# Side-chain swaps in a minibinder against a DUF469 protein

The target was a DUF469 domain-containing protein from Gammaproteobacteria.

Target sequence: MKDNAKRNRRIRKKLRVDEFKELGFEVSWHFPQGTDDAKIDSVIDGLINDVIEVNGLGFAGGGDLEWEGIVCTQKIGQCTDEQRSAVKAYLEGHSLENVEVTELFDLWWG

Starting binder: QLSPARRLLELGMIILEERAREEIKKGAEPEKVVSIFKEVLEEAEELAKEEGIRVRFLYSDELAKRFAEHIRRELEAQ

Predicted starting complex, target first:
């Protein structure tokens, strides 16, 4: 949690234009030890295609068994709590460990 | 405390910002920043493969242009 606040500031690089807030969130999870590549790809492809893209969102993330990512909107705007819940529900619907979804934060301001 | 994937993603963002800033200072159009976005993300994907890390990006030309606009505004505030 403490690292998320520091990461937020570093990623955004402190642009001081408050009237154009662009809220996003971070997500992390672990695949169980022994999860094969095909299963990993299937879960990730589903996240991207069935949740992120259909919600008009963008994503950047990665991992081996431990994954982290950041979610934003494709167009100027703000992610919503409903979208956070959809991402969390998708991940919790799979056999994943340590699923965490942060609160919304301003992507460009720390 | 940073995972290998997070370190690679943060490095990619630093490189992207540096390249975008240099081109925007030269007066580059947003389309140039879109091409830089693609180049940096492709480089990150190759590095990730070498490290045994998967990366996934979903973005649009519009998102890349938003990034360019934020950089331009930041430069104007200096």
């Amino acid at each position: 949690m403490k690292d998320n606040a520091k990461r937020n500031r570093r990623i955004r690089k402190k642009l001081r234009v408050d009237e154009f807030k662009e809220l996003g969130f971070e997500v992390s999870w672990h695949f169980p030890q022994g999860t094969d590549d095909a299963k990993i790809d299937s879960v990730i492809d589903g996240l991207i295609n069935d949740v992120i893209e259909v919600n008009g969102l963008g994503f950047a993330g990665g991992g081996d068994l431990e994954w982290e990512g950041i979610v934003c909107t494709q167009k100027i705007g703000q992610c919503t709590d409903e979208q956070r819940s959809a991402v969390k529900a998708y991940l919790e619907g799979h056999s994943l460990e340590n699923v965490e979804v942060t609160e919304l934060f301003d992507l460009w301001w720390g | 405390q940073l995972s290998p994937a997070r370190r690679l993603l943060e490095l990619g963002m630093i490189i992207l910002e540096e390249r975008a800033r240099e081109e925007i200072k030269k007066g580059a159009e947003p389309e140039k920043v879109v091409s830089i976005f693609k180049e940096v993300l492709e480089e990150a994907e190759e590095l990730a493969k070498e490290e045994g890390i998967r990366v996934r990006f979903l973005y649009s030309d519009e998102l890349a242009k938003r990034f360019a606009e934020h950089i331009r505004r930041e430069l104007e505030a200096q």

All structures and effects on binding described here were a model's predictions, presumably reasonable but never measured.

## Variant 1: I53→N and R56→Q

Binder loop residue I53 touched target G63, while strand residue R56 formed a salt bridge with target D41 and lay against I44, F59 and W67. Per the model, these swaps probably impaired recognition of the target severely.

N53 hydrogen-bonded to the backbone of target D64. Q56 kept the nonpolar contacts and added target I48, but lost the salt bridge. Either swap could have been responsible.

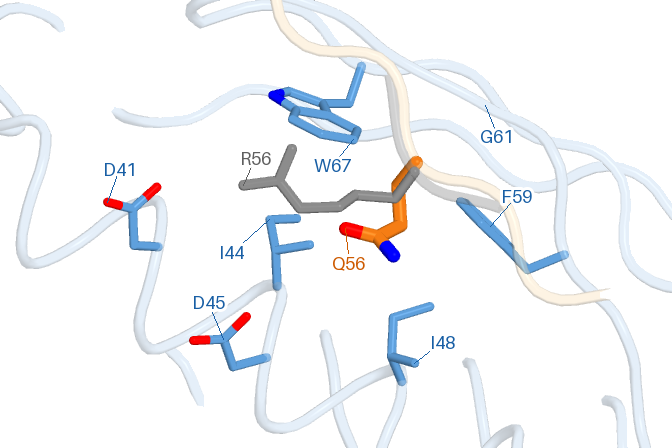
R56→Q, with the old side chain gray, the new one orange, and target residues including D41, I44 and W67 blue. Each close-up shows one of several predicted models, with close polar atoms joined by dashes; the discussion ignores those that don't recur across predictions.

## Variant 2: L58→Y and H70→S

L58, on the binder's strand, touched target I48, I52 and E53, and H70, on its third helix, touched target W108. Predicted binding moved downward relative to the current lead, still the starting design.

Y58 added a hydrogen bond to target E53, whereas S70 lost target W108 and only grazed R16. The new bond apparently could not offset the extra bulk or the missing ring contact.

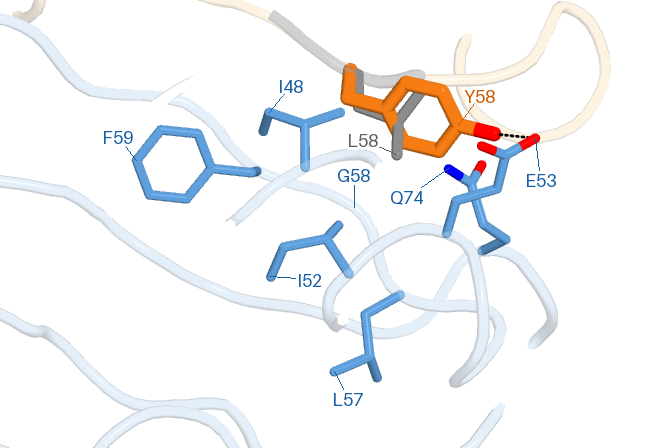
L58→Y beside target I48, I52 and E53.

## Variant 3: R56→K and R66→E

Binder R56 paired with target D41. R66, on the third helix, paired with target E22 and hydrogen-bonded to the backbone of T73, Q74 and K75. The variant was expected to bind less tightly than the current lead.

K56 lost target D41 and W67 despite keeping its charge. Binder E66 lost the backbone bonds and brought negative charge close to target E22, making repulsion a plausible contributor.

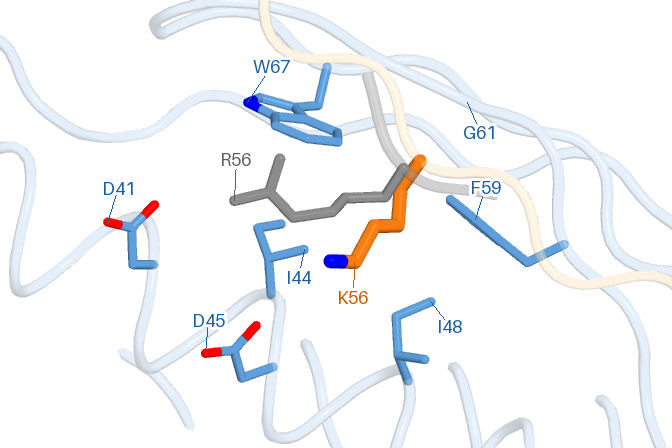
R56→K near target D41, I44 and W67.

## Variant 4: L2→M and S3→T

In the binder's opening loop, L2 had no steady target contact and S3 hydrogen-bonded to target E68. Together, the swaps boosted predicted binding, and this variant became the current lead.

T3 kept the hydrogen bond and also rested against target E68, while M2 found no steady partner. Threonine's extra methyl group may have improved the fit, although neither swap was tested alone.

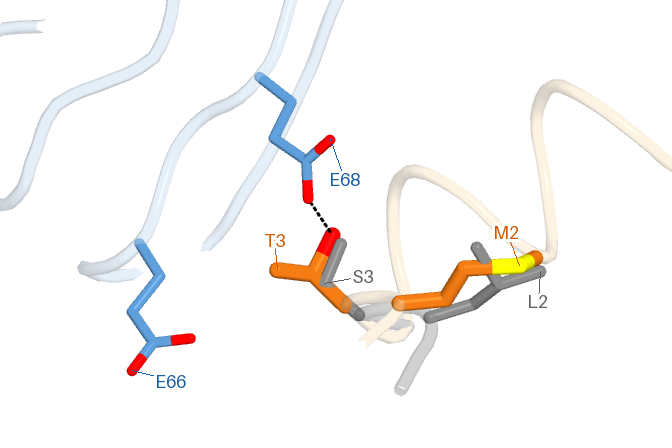
S3→T and L2→M with target E66 and E68.

## Variant 5: R56→H and E74→A

In the new lead, binder R56 touched target I44, F59 and W67 without the D41 salt bridge. E74, on the third helix, had no steady partner. After the swaps, the modelled binder held the target far more loosely.

H56 kept its backbone bond to target G61 but traded its side-chain neighbors for I48, and A74 merely brushed target W109. Histidine probably lacked the reach to cover the same surface.

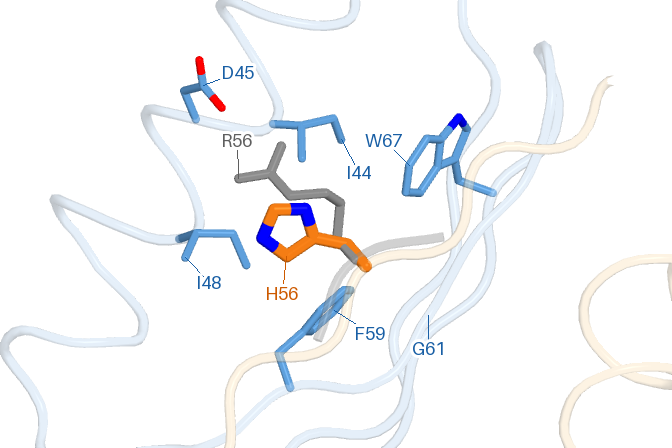
R56→H among target I44, I48, F59 and W67.

## Variant 6: R66→Y and E76→D

On the binder's third helix, R66 linked target E22 with the T73–K75 backbone, while E76 made no steady contact. Per the model, the pair probably weakened recognition.

Y66 hydrogen-bonded to the backbone of target F20 and touched E22, I76 and W108. Elsewhere, binder L58 lost target I48 and I52. The aromatic contacts seemed a poor substitute for arginine's charge and hydrogen bonds.

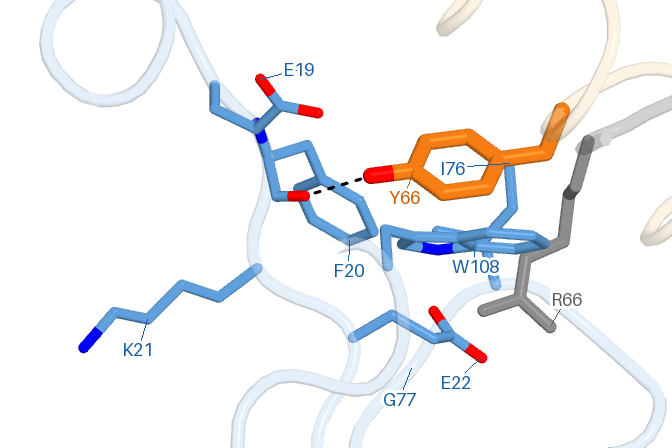
R66→Y near target F20, E22, I76 and W108.

## Variant 7: R66→L and F67→M

Binder R66 held its polar network around target E22 and T73–K75, and neighboring F67 only skimmed target W108. Computed binding fell steeply relative to the current lead.

L66 retained only target I76, and M67 had no steady contact. Leucine's side chain can form neither salt bridges nor hydrogen bonds, which likely contributed.

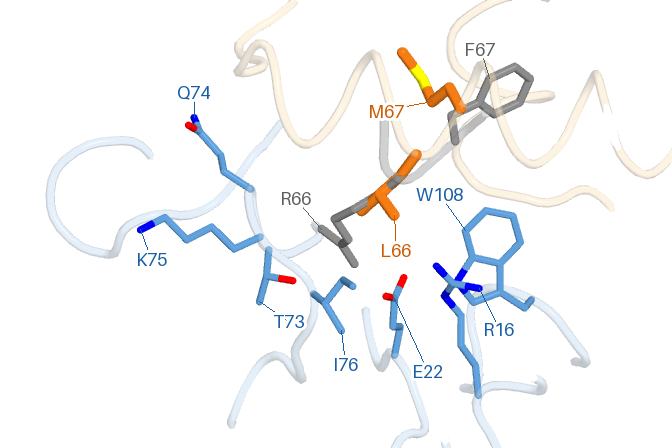
R66→L and F67→M with target E22, I76 and W108.

## Variant 8: R56→W and R66→I

Binder R56 lay across target I44, F59 and W67, and R66 engaged target E22 and T73–I76. The prediction suggested that this variant might well bind far less tightly than the current lead.

The model could not place the binder reliably, so no new contacts could be read. Removing both arginines may have undermined the strand and helix contacts at once.

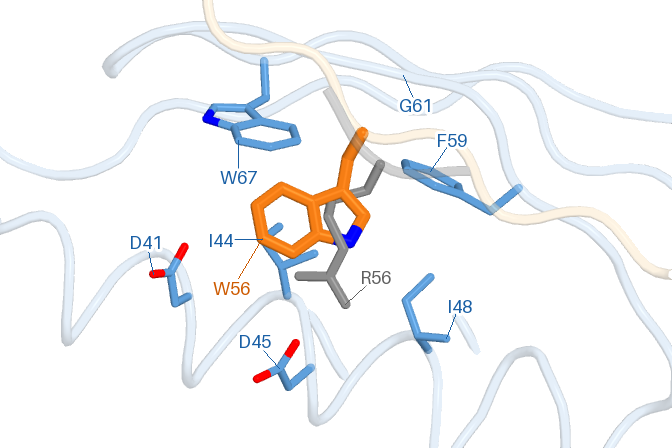
R56→W with target I44, F59 and W67.

## Variant 9: L11→E and L58→V

L11, on the binder's first helix, had no steady target contact, while L58 touched target I48, I52 and E53. These swaps raised predicted binding, and both were carried forward in a new lead.

V58 kept target I48, I52 and the backbone bond to F59, left E53, and settled against G58 and F59. Binder H70 gained target F20 and a hydrogen bond to E22. Compact, strand-favoring valine may have fitted better, though E11 could have helped without any steady contact.

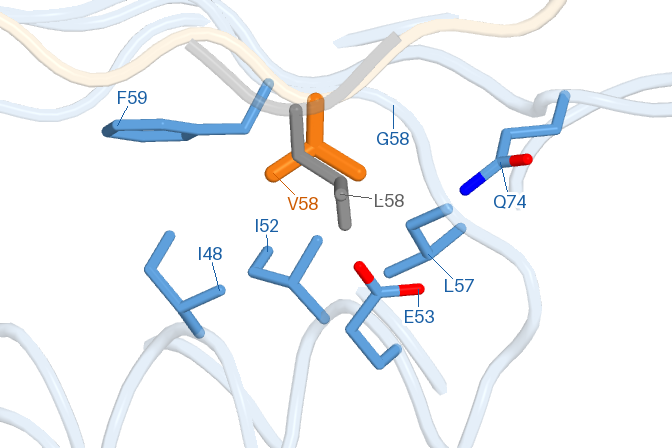
L58→V beside target I48, I52, G58 and F59.

## Variant 10: L9→Y and E10→R

On the binder's first helix, L9 rested on target G61 and E10 had no steady partner. After the swaps, the binder's predicted hold was much looser than the current lead's.

Y9 still touched target G61, R10 found no partner, and binder I53 lost target G63. These small changes did not readily explain so large a drop.

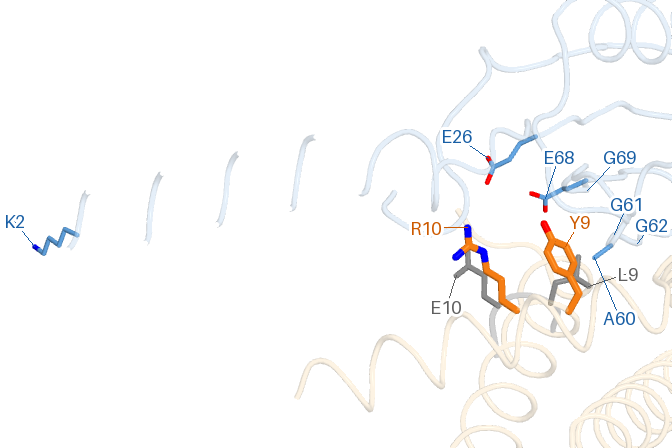
L9→Y and E10→R near target E26, G61 and E68.

## Variant 11: F57→Y and L63→I

Binder strand residue F57 touched target A60, and L63, on the third helix, touched target C72. According to the model, the swaps probably impaired recognition.

Y57 kept target A60, while I63 moved from target C72 to Q74. Binder R6 gained a salt bridge with target E26, but binder H70 lost target F20. Isoleucine's branching may have suited the helix poorly, or the added hydroxyl may have been costly.

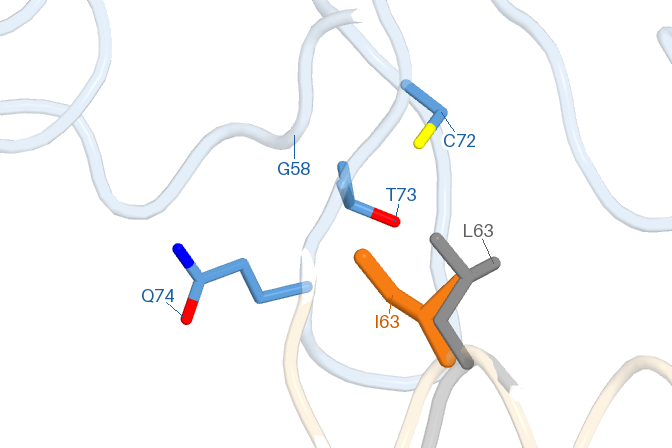
L63→I near target C72 and Q74.

## Variant 12: A5→S and E17→A

On the binder's first helix, A5 sat against target G62 and E17 made no steady contact. Modelled binding moved downward from the current lead.

S5 added a hydrogen bond to the backbone of target G62, but binder H70 lost target E22. A buried hydroxyl must give up its bonds to water, so the new bond may have gained little.

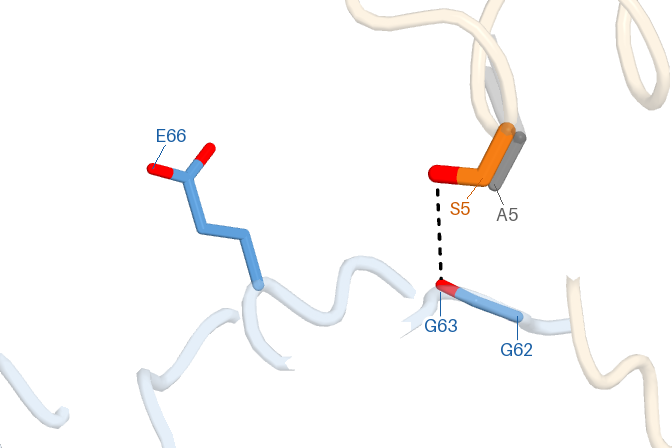
A5→S beside target G62, G63 and E66.

## Variant 13: E17→K and E62→W

Binder E17 had no steady partner, and E62, on the third helix, leaned on target K75. This variant was predicted to bind less tightly than the current lead.

W62 met target G58, C72 and Q74 in a shifted pose, and binder T3, A5 and L9 lost their original contacts. The bulky ring may have found room only by displacing the binder.

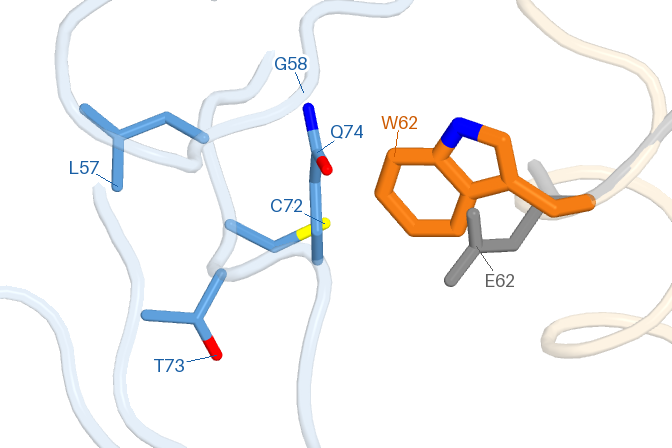
E62→W near target G58, C72 and Q74, with the old binder laid onto the new pose.

## Variant 14: F57→H and E62→K

Binder F57 covered target A60, and binder E62 touched target K75. The swaps sharply reduced computed binding.

H57 only grazed target G61 and G62, and K62 moved to target Q74. The pose shifted, again costing binder T3, A5 and L9 their usual contacts. Lost hydrophobic cover and a positive charge introduced near target K75 were both plausible causes.

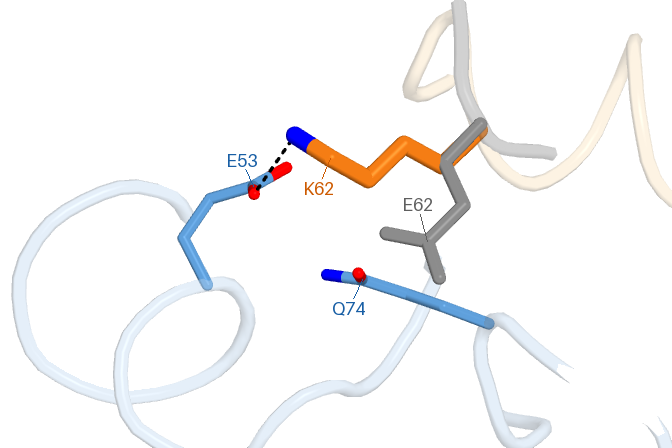
E62→K with target E53 and Q74, with the old binder superimposed on the new pose.

## Variant 15: R54→W and R56→Q

On the binder's strand, R54 formed salt bridges with target D37 and D41, while R56 touched target I44 and F59. After the swaps, the binder was expected to hold on far more loosely than the current lead.

W54 lay against target D37, I40, D41 and W67 without salt bridges, and Q56 again added target I48. Leaving the aspartates unpaired probably hurt, although Q56 had also appeared in an earlier steep loss.

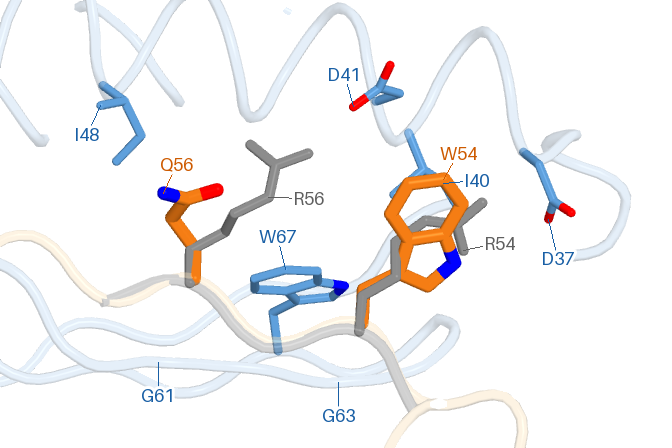
R54→W and R56→Q near target D37, D41 and W67.

## Variant 16: T3→S and V58→N

Binder T3 hydrogen-bonded to target E68, and V58 nestled among target I48, I52, G58 and F59. Per the model, these swaps probably worsened recognition.

S3 kept its bond. N58 hydrogen-bonded to target E53 and the L57 backbone but lost the close fit against G58 and F59. As with tyrosine, polar bonds seemed not to pay here, though the return to serine may have contributed.

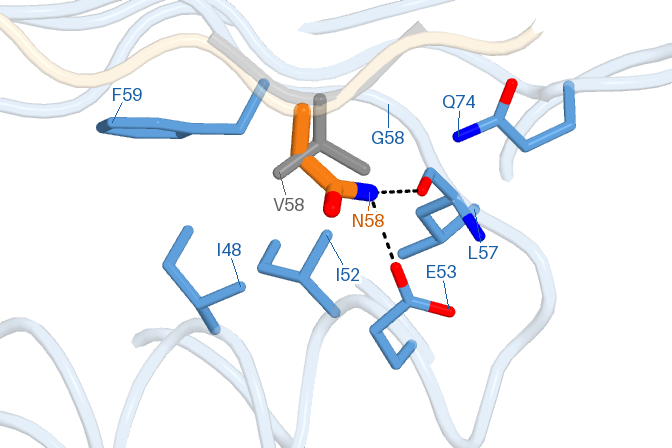
V58→N beside target I48, I52, E53 and L57.

## The resulting design

Variant 9 was the best overall. It carried L2→M, S3→T, L11→E and L58→V, and was predicted to bind far better than the starting design, with a confidently modelled interface.

Final binder: QMTPARRLLEEGMIILEERAREEIKKGAEPEKVVSIFKEVLEEAEELAKEEGIRVRFVYSDELAKRFAEHIRRELEAQ

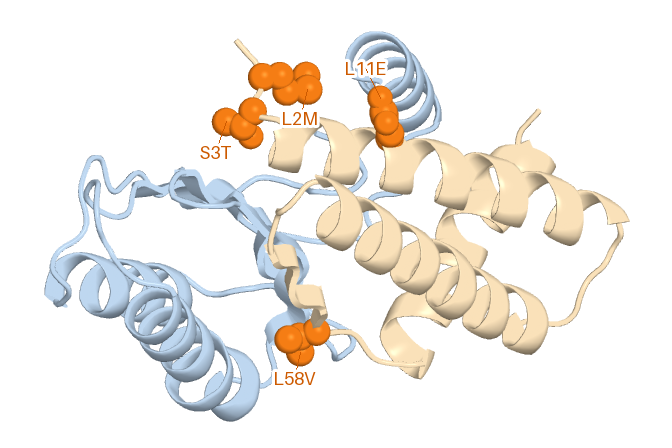
The final complex, with the target pale blue, the binder pale orange and side chains that differ from the start as orange spheres.

## What this target wanted

The predictions favored a binder strand whose positions 54, 56 and 58 paired with the backbone of target G63, G61 and F59. They preferred arginine at 54 for target D37 and D41, arginine's long side chain at 56 across target I44 and F59, and compact, nonpolar valine at 58 beside target I48 and I52.

Around that strand, they favored binder R66 bridging target E22 and the T73–K75 backbone, with binder E62, L63 and H70 retained. Binder T3 suited target E68, and nonpolar A5, L9 and F57 suited the target's A60–G62 stretch.

The predictions disfavored replacing those arginines, adding bulky rings at binder positions 9 or 62, and trading nonpolar fit for extra hydrogen bonds. Because the swaps always came in pairs, each single-position preference remained an inference.